The starting design was a 113-residue nanobody (VHH) directed at a DUF4625 domain-containing protein from Alistipes. All structures and binding outcomes described here were computed, and none was measured.

Target sequence: MKKWFLFLIFIACAIPSCELKEVGPEQTTFPVITDEGATIEDGGRVSSVQKVYVQANISNQYGAFYAQVKYDVKWTDKNGVEHTEQKSTNAYYFKATSDTVFYEAIIPAQKAGSTVYWLIVVTNENGLSSVTEAQQYSVYAI

Starting nanobody: EVQLVESGGGVVQPGGSLRLSCVASRITKGSEFMAWYRQTPGNQRDWLATISRTGTTFYADSVKGRFTVSRDNAKNTVYLQMNSLRPEDTALYYCRDEKNKYWGQGTLVTVSS

Here is the predicted structure of the unmutated complex.
């Protein structure tokens, strides 16, 4: 059975299925994110004392060896000036099934009035990355 | 209907700089996050950077400090400023509307001595 691969669009091809010409083995080493989640929905709200737990589910066929949540905390001060802090924290191995490896990270509690933007980056030993869709939440005072 | 067009690719020497542009033919409601990817022969597309509508940025570790993503919402344009270019940065560079999953056709960057 022929395997179908993406290849550079500039390669000339005499075969009717040239877009199916196999190119390299790197596809099988690429991290595969199968799902992601958090204790808060995209666009949701948390209190200024809540941590937010975020998770990436990765195919166990090869497994990611390194995952981080990258997040940006934005707020506006009393003078209307916008501030930002950009941070990352490592995700840690949480559990695995035969098909899936689960990584979890914690975004610490943030000051009231902040908006937090975040995504998870999974990087393999070859430096190739997969990312979740970016999400956001806002922070209210207790 | 939505078409993303990259430009600014070319040939540059190692250590050089290049600025890529990505123009959307129209703004979609899902264009809150725009991203840059690159592809080398035999590989899947690698994520490089993401930028929100409000200017929040995220970078892959491999390019952090060398590449800067920015956007001009009035022009429906996203930029990638690439500094300190290396031969391994040679690739086809794509922009993407992350929410709506639209890709541009790519612009080729070649870094060679």
């Amino acid at each position: 059975m022929k395997k179908w691969f993406l290849f550079l669009i500039f390669i000339a091809c005499a075969i009717p299925s040239c877009e199916l010409k196999e190119v390299g083995p790197e596809q099988t080493t690429f991290p595969v994110i199968t799902d992601e989640g958090a204790t808060i929905e995209d666009g949701g709200r948390v209190s200024s004392v809540q941590k937010v737990y975020v998770q990436a589910n990765i195919s166990n066929q090869y497994g990611a060896f390194y995952a981080q949540v990258k997040y940006d905390v934005k707020w506006t001060d009393k003078n209307g000036v916008e501030h930002t802090e950009q941070k990352s924290t490592n995700a840690y191995y949480f559990k695995a099934t035969s098909d899936t490896v689960f990584y979890e990270a914690i975004i610490p509690a943030q000051k009231a009035g902040s908006t937090v933007y975040w995504l998870i980056v999974v990087t393999n030993e070859n430096g190739l990355s997969s990312v979740t869709e970016a999400q956001q939440y806002s922070v209210y005072a207790i | 209907e939505v078409q993303l067009v990259e430009s600014g690719g070319g040939v540059v020497q190692p250590g050089g700089s290049l600025r890529l542009s990505c123009v959307a033919s129209r703004i979609t409601k899902g264009s809150e996050f725009m991203a840059w990817y690159r592809q080398t022969p035999g590989n899947q597309r690698d994520w490089l950077a993401t930028i929100s509508r409000t200017g929040t940025t995220f970078y892959a570790d491999s390019v952090k400090g060398r590449f800067t993503v920015s956007r001009d919402n009035a022009k429906n344009t996203v930029y990638l400023q690439m500094n300190s270019l290396r031969p391994e940065d040679t690739a086809l560079y794509y922009c993407r509307d992350e929410k709506n999953k639209y890709w541009g056709q790519g612009t080729l960057v070649t870094v060679s001595s």

Residues are numbered sequentially along each chain, not by an antibody scheme, and every mutation is in the nanobody.

The nanobody lay against the target's strands, making contact through both its loops and its framework. In CDR2, Phe58 rested on a largely aromatic and hydrophobic target patch, while Thr54, Thr56 and Thr57 made hydrogen bonds nearby. Framework Trp47 covered the target's Val121 and Val131, Gln44 met its Gln27 and Phe30, and Phe33 in CDR1 touched its Ala134. Salt bridges joined nanobody Asp61 to target Lys70 and nanobody Lys101 to target Glu133.

## Design 1: Thr56Glu

Thr56 in CDR2 hydrogen-bonded to the target's Asp72 and Lys74 and lay against Asp72 and Tyr117. With glutamate there, the design came out behind the start in the prediction, and no reliable pose emerged. The longer, negatively charged side chain may have been repelled by Asp72, despite the positive Lys74 nearby.

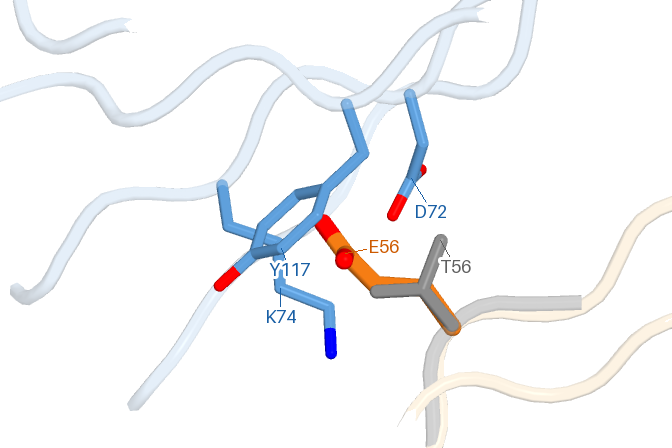
Thr56Glu laid onto the earlier pose, with the old side chain in gray, the new one in orange and target Asp72, Lys74 and Tyr117 in blue. These views use one predicted model apiece and draw its polar contacts as dashes; a bond that most other predictions lack is treated as absent in the text.

## Design 2: Thr54Asn/Phe58Trp

Both mutations were in CDR2, where the backbone of Thr54 hydrogen-bonded to target Lys74, and Phe58 contacted target Lys70, Tyr71, Tyr117, Trp118 and Leu119. The pair underperformed the start in silico. The model could not place this nanobody with confidence. Either a changed loop shape or the larger ring might have disturbed the fit, and their effects could not be separated.

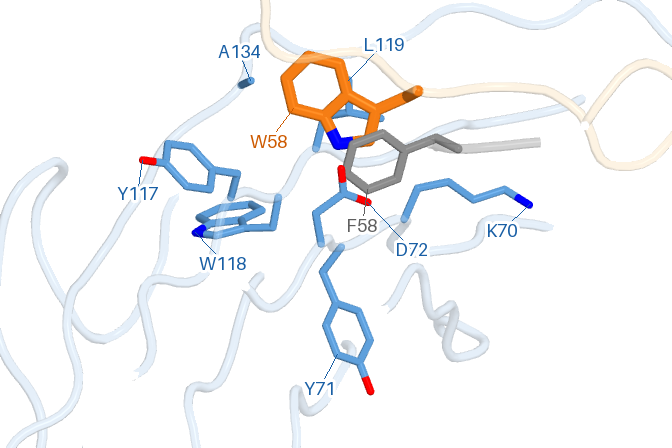
Phe58Trp beside target Lys70, Tyr71, Asp72, Tyr117, Trp118, Leu119 and Ala134.

## Design 3: Glu32Gln

Glu32 in CDR1 only grazed the target's Gln136. Replacing its acid with an amide was predicted to diminish binding relative to the start and left the pose uncertain. So marginal a contact does not explain the loss.

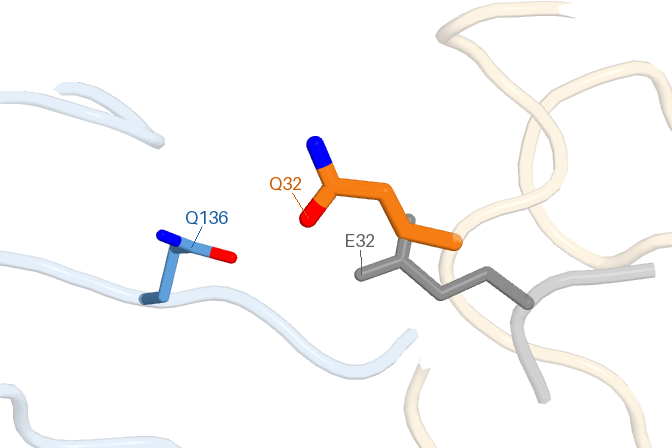
Glu32Gln near target Gln136.

## Design 4: Thr50Ser

Thr50 in CDR2 made faint contact with target Leu119. The serine version was less likely to bind than the start, by the model, and had no dependable pose. The missing methyl group may have helped fill space beside the leucine or support the nanobody's own strand, though the contacts gave little evidence.

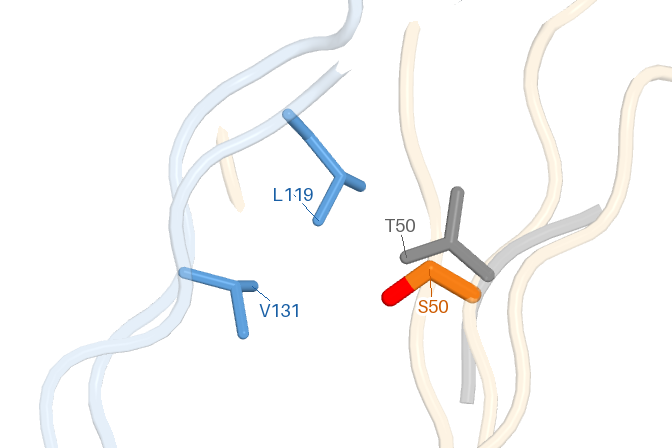
Thr50Ser with target Leu119 and Val131.

## Design 5: Phe33Trp

Phe33 in CDR1 rested on the target's Ala134. Tryptophan came out far ahead in the prediction, making this the best design so far. It kept the Ala134 contact and also reached target Tyr117, while framework Asp46 gained a hydrogen bond to the backbone of target Ser129. The broader ring probably bridged the alanine and tyrosine, covering surface that phenylalanine had left open.

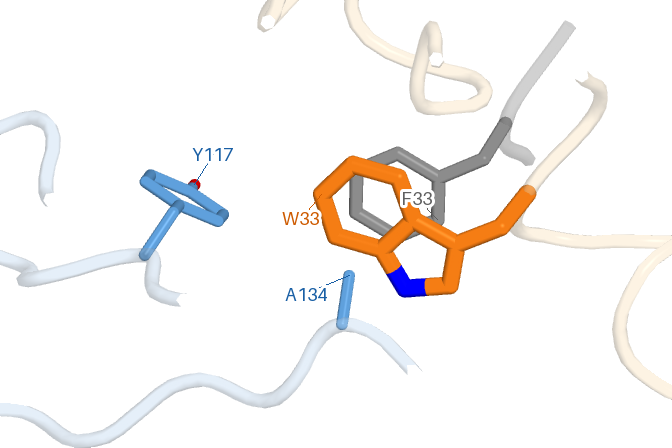
Phe33Trp beside target Tyr117 and Ala134.

## Design 6: Thr57His

The next mutation, added to the Trp33 design, was at CDR2 Thr57, whose backbone hydrogen-bonded to target Gln86. Histidine was predicted to boost binding by a large margin and was carried forward. The backbone bond persisted, and nanobody Phe58 lost contact with target Trp118. These contacts do not account for the gain, although an effect on loop conformation is possible.

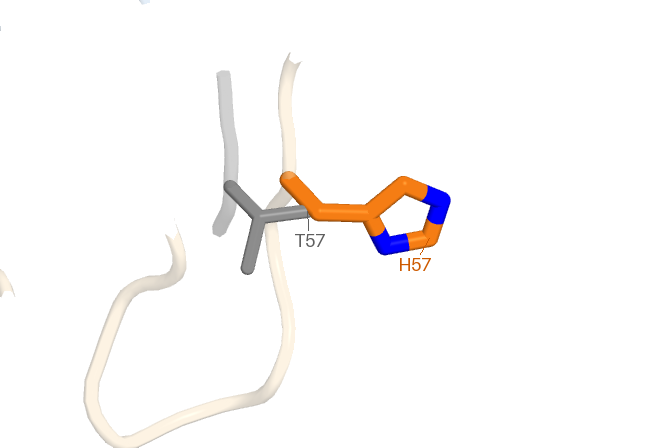
Thr57His, with no target residue close enough to be drawn.

## Design 7: Trp33Ser/Phe58Trp

In the best design so far, Trp33 spanned target Tyr117 and Ala134, and Phe58 contacted target Lys70, Tyr71, Asp72, Gln86, Tyr117 and Leu119. The double mutant outperformed that design in silico, and both mutations were kept alongside His57.

The pose shifted. Ser33 lay against target Glu133 and Ala134 and hydrogen-bonded to the Ala134 backbone, while Trp58 covered target Lys70, Tyr117, Trp118, Leu119 and Ala134. Framework Tyr37 gained contact with target Ser130 and a hydrogen bond to the backbone of target Val131. Against this, nanobody Glu32 moved near the like-charged target Glu133, and several contacts disappeared: nanobody Gln44 with Phe30, Thr56's packing on Lys74, and His57's bond to Gln86.

Trp58 now touched both residues that Trp33 had covered, suggesting that the serine made room for it. That could help explain the different result of Phe58Trp in design 2, but neither mutation was tested alone.

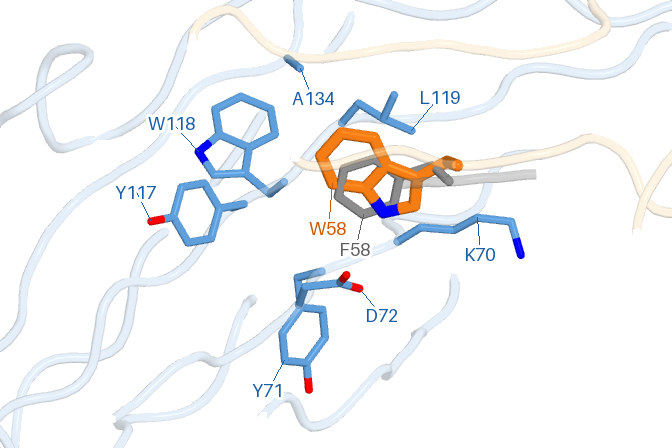
Phe58Trp among target Lys70, Tyr71, Asp72, Tyr117, Trp118, Leu119 and Ala134.

## Design 8: Thr56Ser

In the new pose, CDR2 Thr56 sat against target Asp72 and Tyr117 and hydrogen-bonded to Lys74. Serine came out behind the best design so far in the prediction. It retained the Lys74 bond and Tyr117 contact but no longer touched Asp72, which nanobody Trp58 now reached. Elsewhere, nanobody Glu32 and Ser33 drew away from target Glu133, and Arg53 stopped packing on target Gln136. Taken with design 1, this suggested that the site suited threonine's compact combination of hydroxyl and methyl groups.

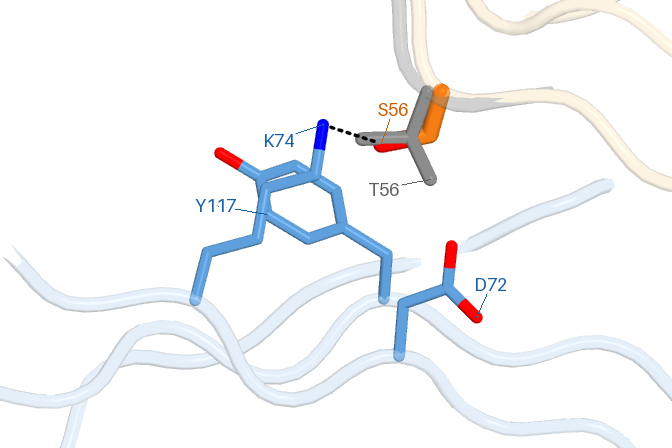
Thr56Ser with target Asp72, Lys74 and Tyr117.

## Design 9: Glu98Leu/Lys101Arg

In CDR3, Glu98 lay against target Val131 and Glu133, and Lys101 now formed a salt bridge with target Glu36. By the model, the double mutant was much less likely to bind than the best design so far. No trustworthy pose was found. Leucine may have been a poor neighbor for charged Glu133, or arginine's bulkier tip may have fitted the salt bridge badly; neither could be singled out.

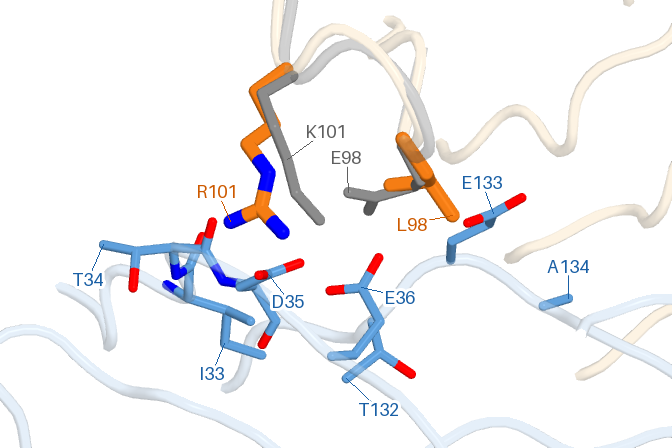
Glu98Leu/Lys101Arg laid onto the earlier pose near target Ile33, Thr34, Asp35, Glu36, Thr132, Glu133 and Ala134.

## Design 10: Arg53Asn

Arg53 in CDR2 made a salt bridge with target Asp42 and leaned on Gln136. Asparagine was predicted to diminish binding sharply compared with the best design so far. It made no lasting contact with the target. Nanobody Thr54 also lost its hydrogen bond to target Gln136, and Glu32 and Ser33 moved away from target Glu133. A short, neutral side chain presumably lacked both the reach and the charge to hold this edge of the interface.

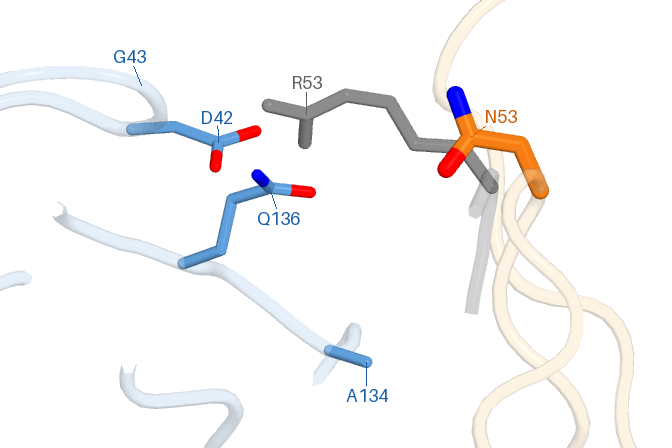
Arg53Asn near target Asp42, Gly43, Ala134 and Gln136.

## Design 11: Ser33Ile

Ser33 in CDR1 touched target Glu133 and Ala134 and hydrogen-bonded to the latter's backbone. The isoleucine design heavily underperformed the best design so far in silico, with no settled pose. Isoleucine cannot make that side-chain bond, and its branching may have crowded the target loop in the shifted arrangement.

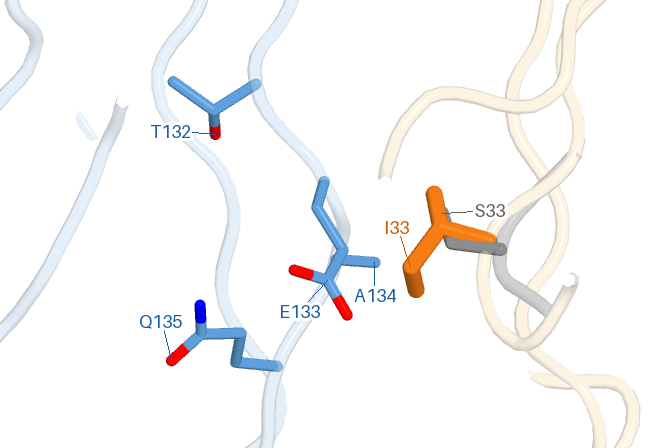
Ser33Ile laid onto the earlier pose beside target Thr132, Glu133, Ala134 and Gln135.

## Design 12: Ser33Phe/Glu98Gln

This design restored the original phenylalanine in place of Ser33, which sat on target Glu133 and Ala134, and neutralized CDR3 Glu98, which touched target Val131 and Glu133. It came out behind the best design so far in the prediction.

The pose moved again. Phe33 contacted target Tyr117, Ala134 and Gln135, while Gln98 lay on Glu133 and Ala134 and took over the hydrogen bond to the Ala134 backbone. Nanobody Glu32 left the like-charged Glu133 and met target Gln136, and Gln44 and Asp46 gained contact with target Phe30. However, nanobody Tyr37 lost its hold on target Ser130 and Val131. That loss may have outweighed the gains, though it could not be assigned to either mutation.

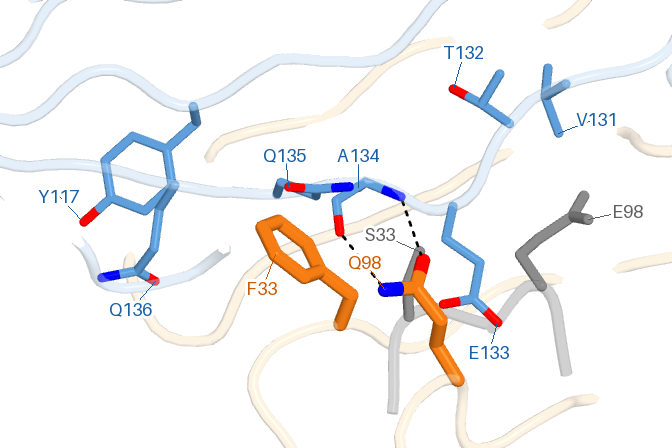
Ser33Phe/Glu98Gln with target Tyr117, Val131, Thr132, Glu133, Ala134, Gln135 and Gln136.

## Design 13: Ser33Asn

Here Ser33, with its hydrogen bond to the backbone of target Ala134, was exchanged for another polar residue. The model rated this design far less likely to bind than the best design so far and gave no firm pose. Polarity alone seemed insufficient, perhaps because the larger amide could not sit where the hydroxyl had.

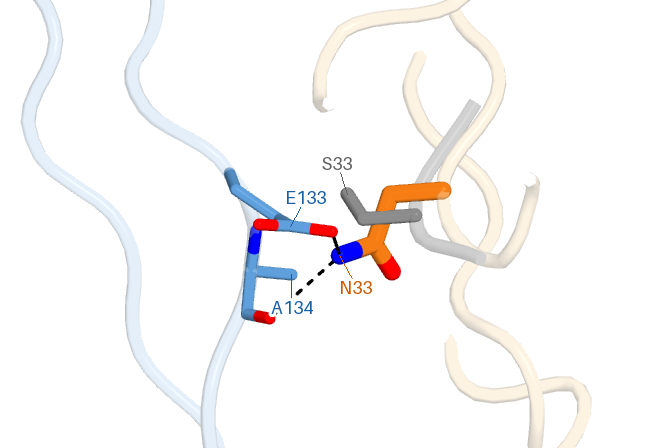
Ser33Asn beside target Glu133 and Ala134.

## Design 14: Trp58Val

Trp58 in CDR2 spread across target Lys70, Tyr117, Trp118, Leu119 and Ala134. With valine, the design fell far behind the best design so far in the prediction, and its placement became unreliable. Valine was hydrophobic but probably too small to cover a patch that phenylalanine and tryptophan could both span.

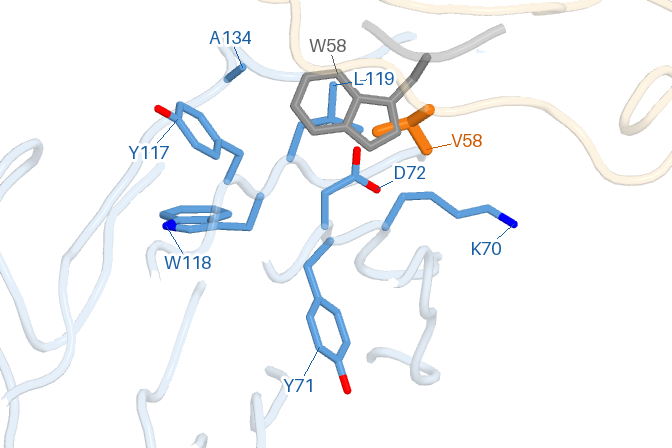
Trp58Val with target Lys70, Tyr71, Asp72, Tyr117, Trp118, Leu119 and Ala134.

## Design 15: Ser33Lys

Lysine was placed at CDR1 position 33, where serine had touched target Glu133 and bonded to the Ala134 backbone. This was predicted to diminish binding greatly relative to the best design so far, and no credible pose resulted. Any attraction to Glu133 apparently failed to compensate for losing the close-fitting serine and accommodating a long, charged chain.

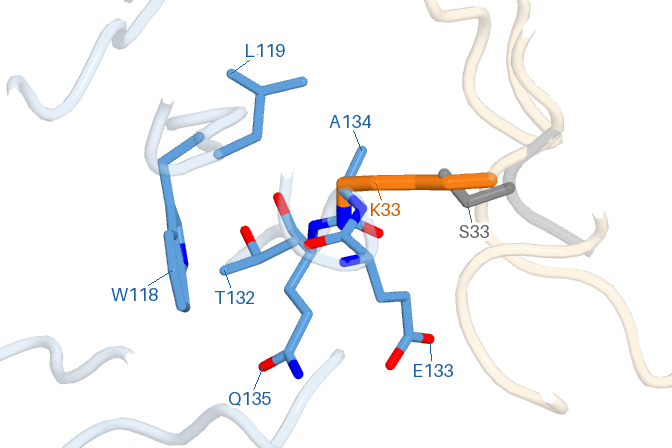
Ser33Lys laid onto the earlier pose near target Trp118, Leu119, Thr132, Glu133, Ala134 and Gln135.

## The final design

Design 7 was the best overall. It differed from the start by Phe33Ser/Thr57His/Phe58Trp, came out far ahead of it in the prediction and had a confidently modelled interface.

Final nanobody: EVQLVESGGGVVQPGGSLRLSCVASRITKGSESMAWYRQTPGNQRDWLATISRTGTHWYADSVKGRFTVSRDNAKNTVYLQMNSLRPEDTALYYCRDEKNKYWGQGTLVTVSS

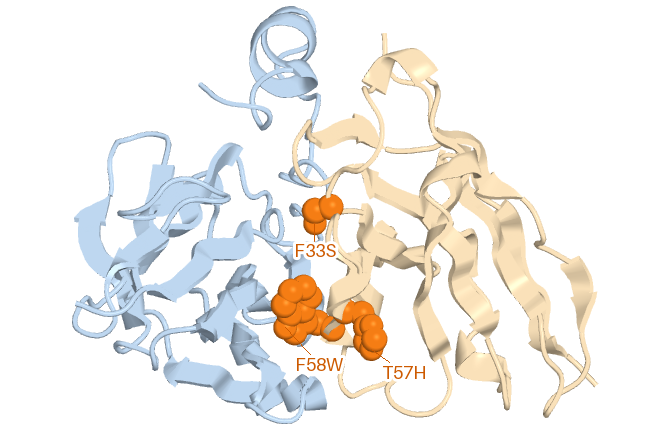
The final complex, with the target in pale blue, the nanobody in pale orange and the side chains that differ from the start as orange spheres.

## What the target wants from a binder

The predictions favored a large aromatic at nanobody position 58, covering the target patch around Tyr117, Trp118 and Leu119. Position 33 appeared linked to it: tryptophan beat phenylalanine alongside Phe58, whereas serine, bonded to the target's Ala134 backbone, did best alongside Trp58. In that setting, isoleucine, asparagine and lysine at 33 were strongly disfavored, as was valine at 58.

Around this core, the predictions favored a long, positive Arg53 reaching target Asp42, and a compact, polar Thr56 beside target Asp72 and Lys74, where both serine and glutamate fell short. His57 was preferred without a clear structural reason. Even the lightly engaged Glu32 and Thr50 did better than their close analogues in the starting design.

In CDR3, Glu98 and Lys101, the latter paired with target Glu36, were best left in place, though they were changed only in double mutants. The framework was never mutated, but it carried much of the modelled interface: Tyr37, Asp46 and Trp47 hydrogen-bonded to the backbone of the target strand at Ser129 and Val131, and Arg45 and Trp103 packed against target Phe30. Further loop mutations are worth checking for whether they preserve these contacts.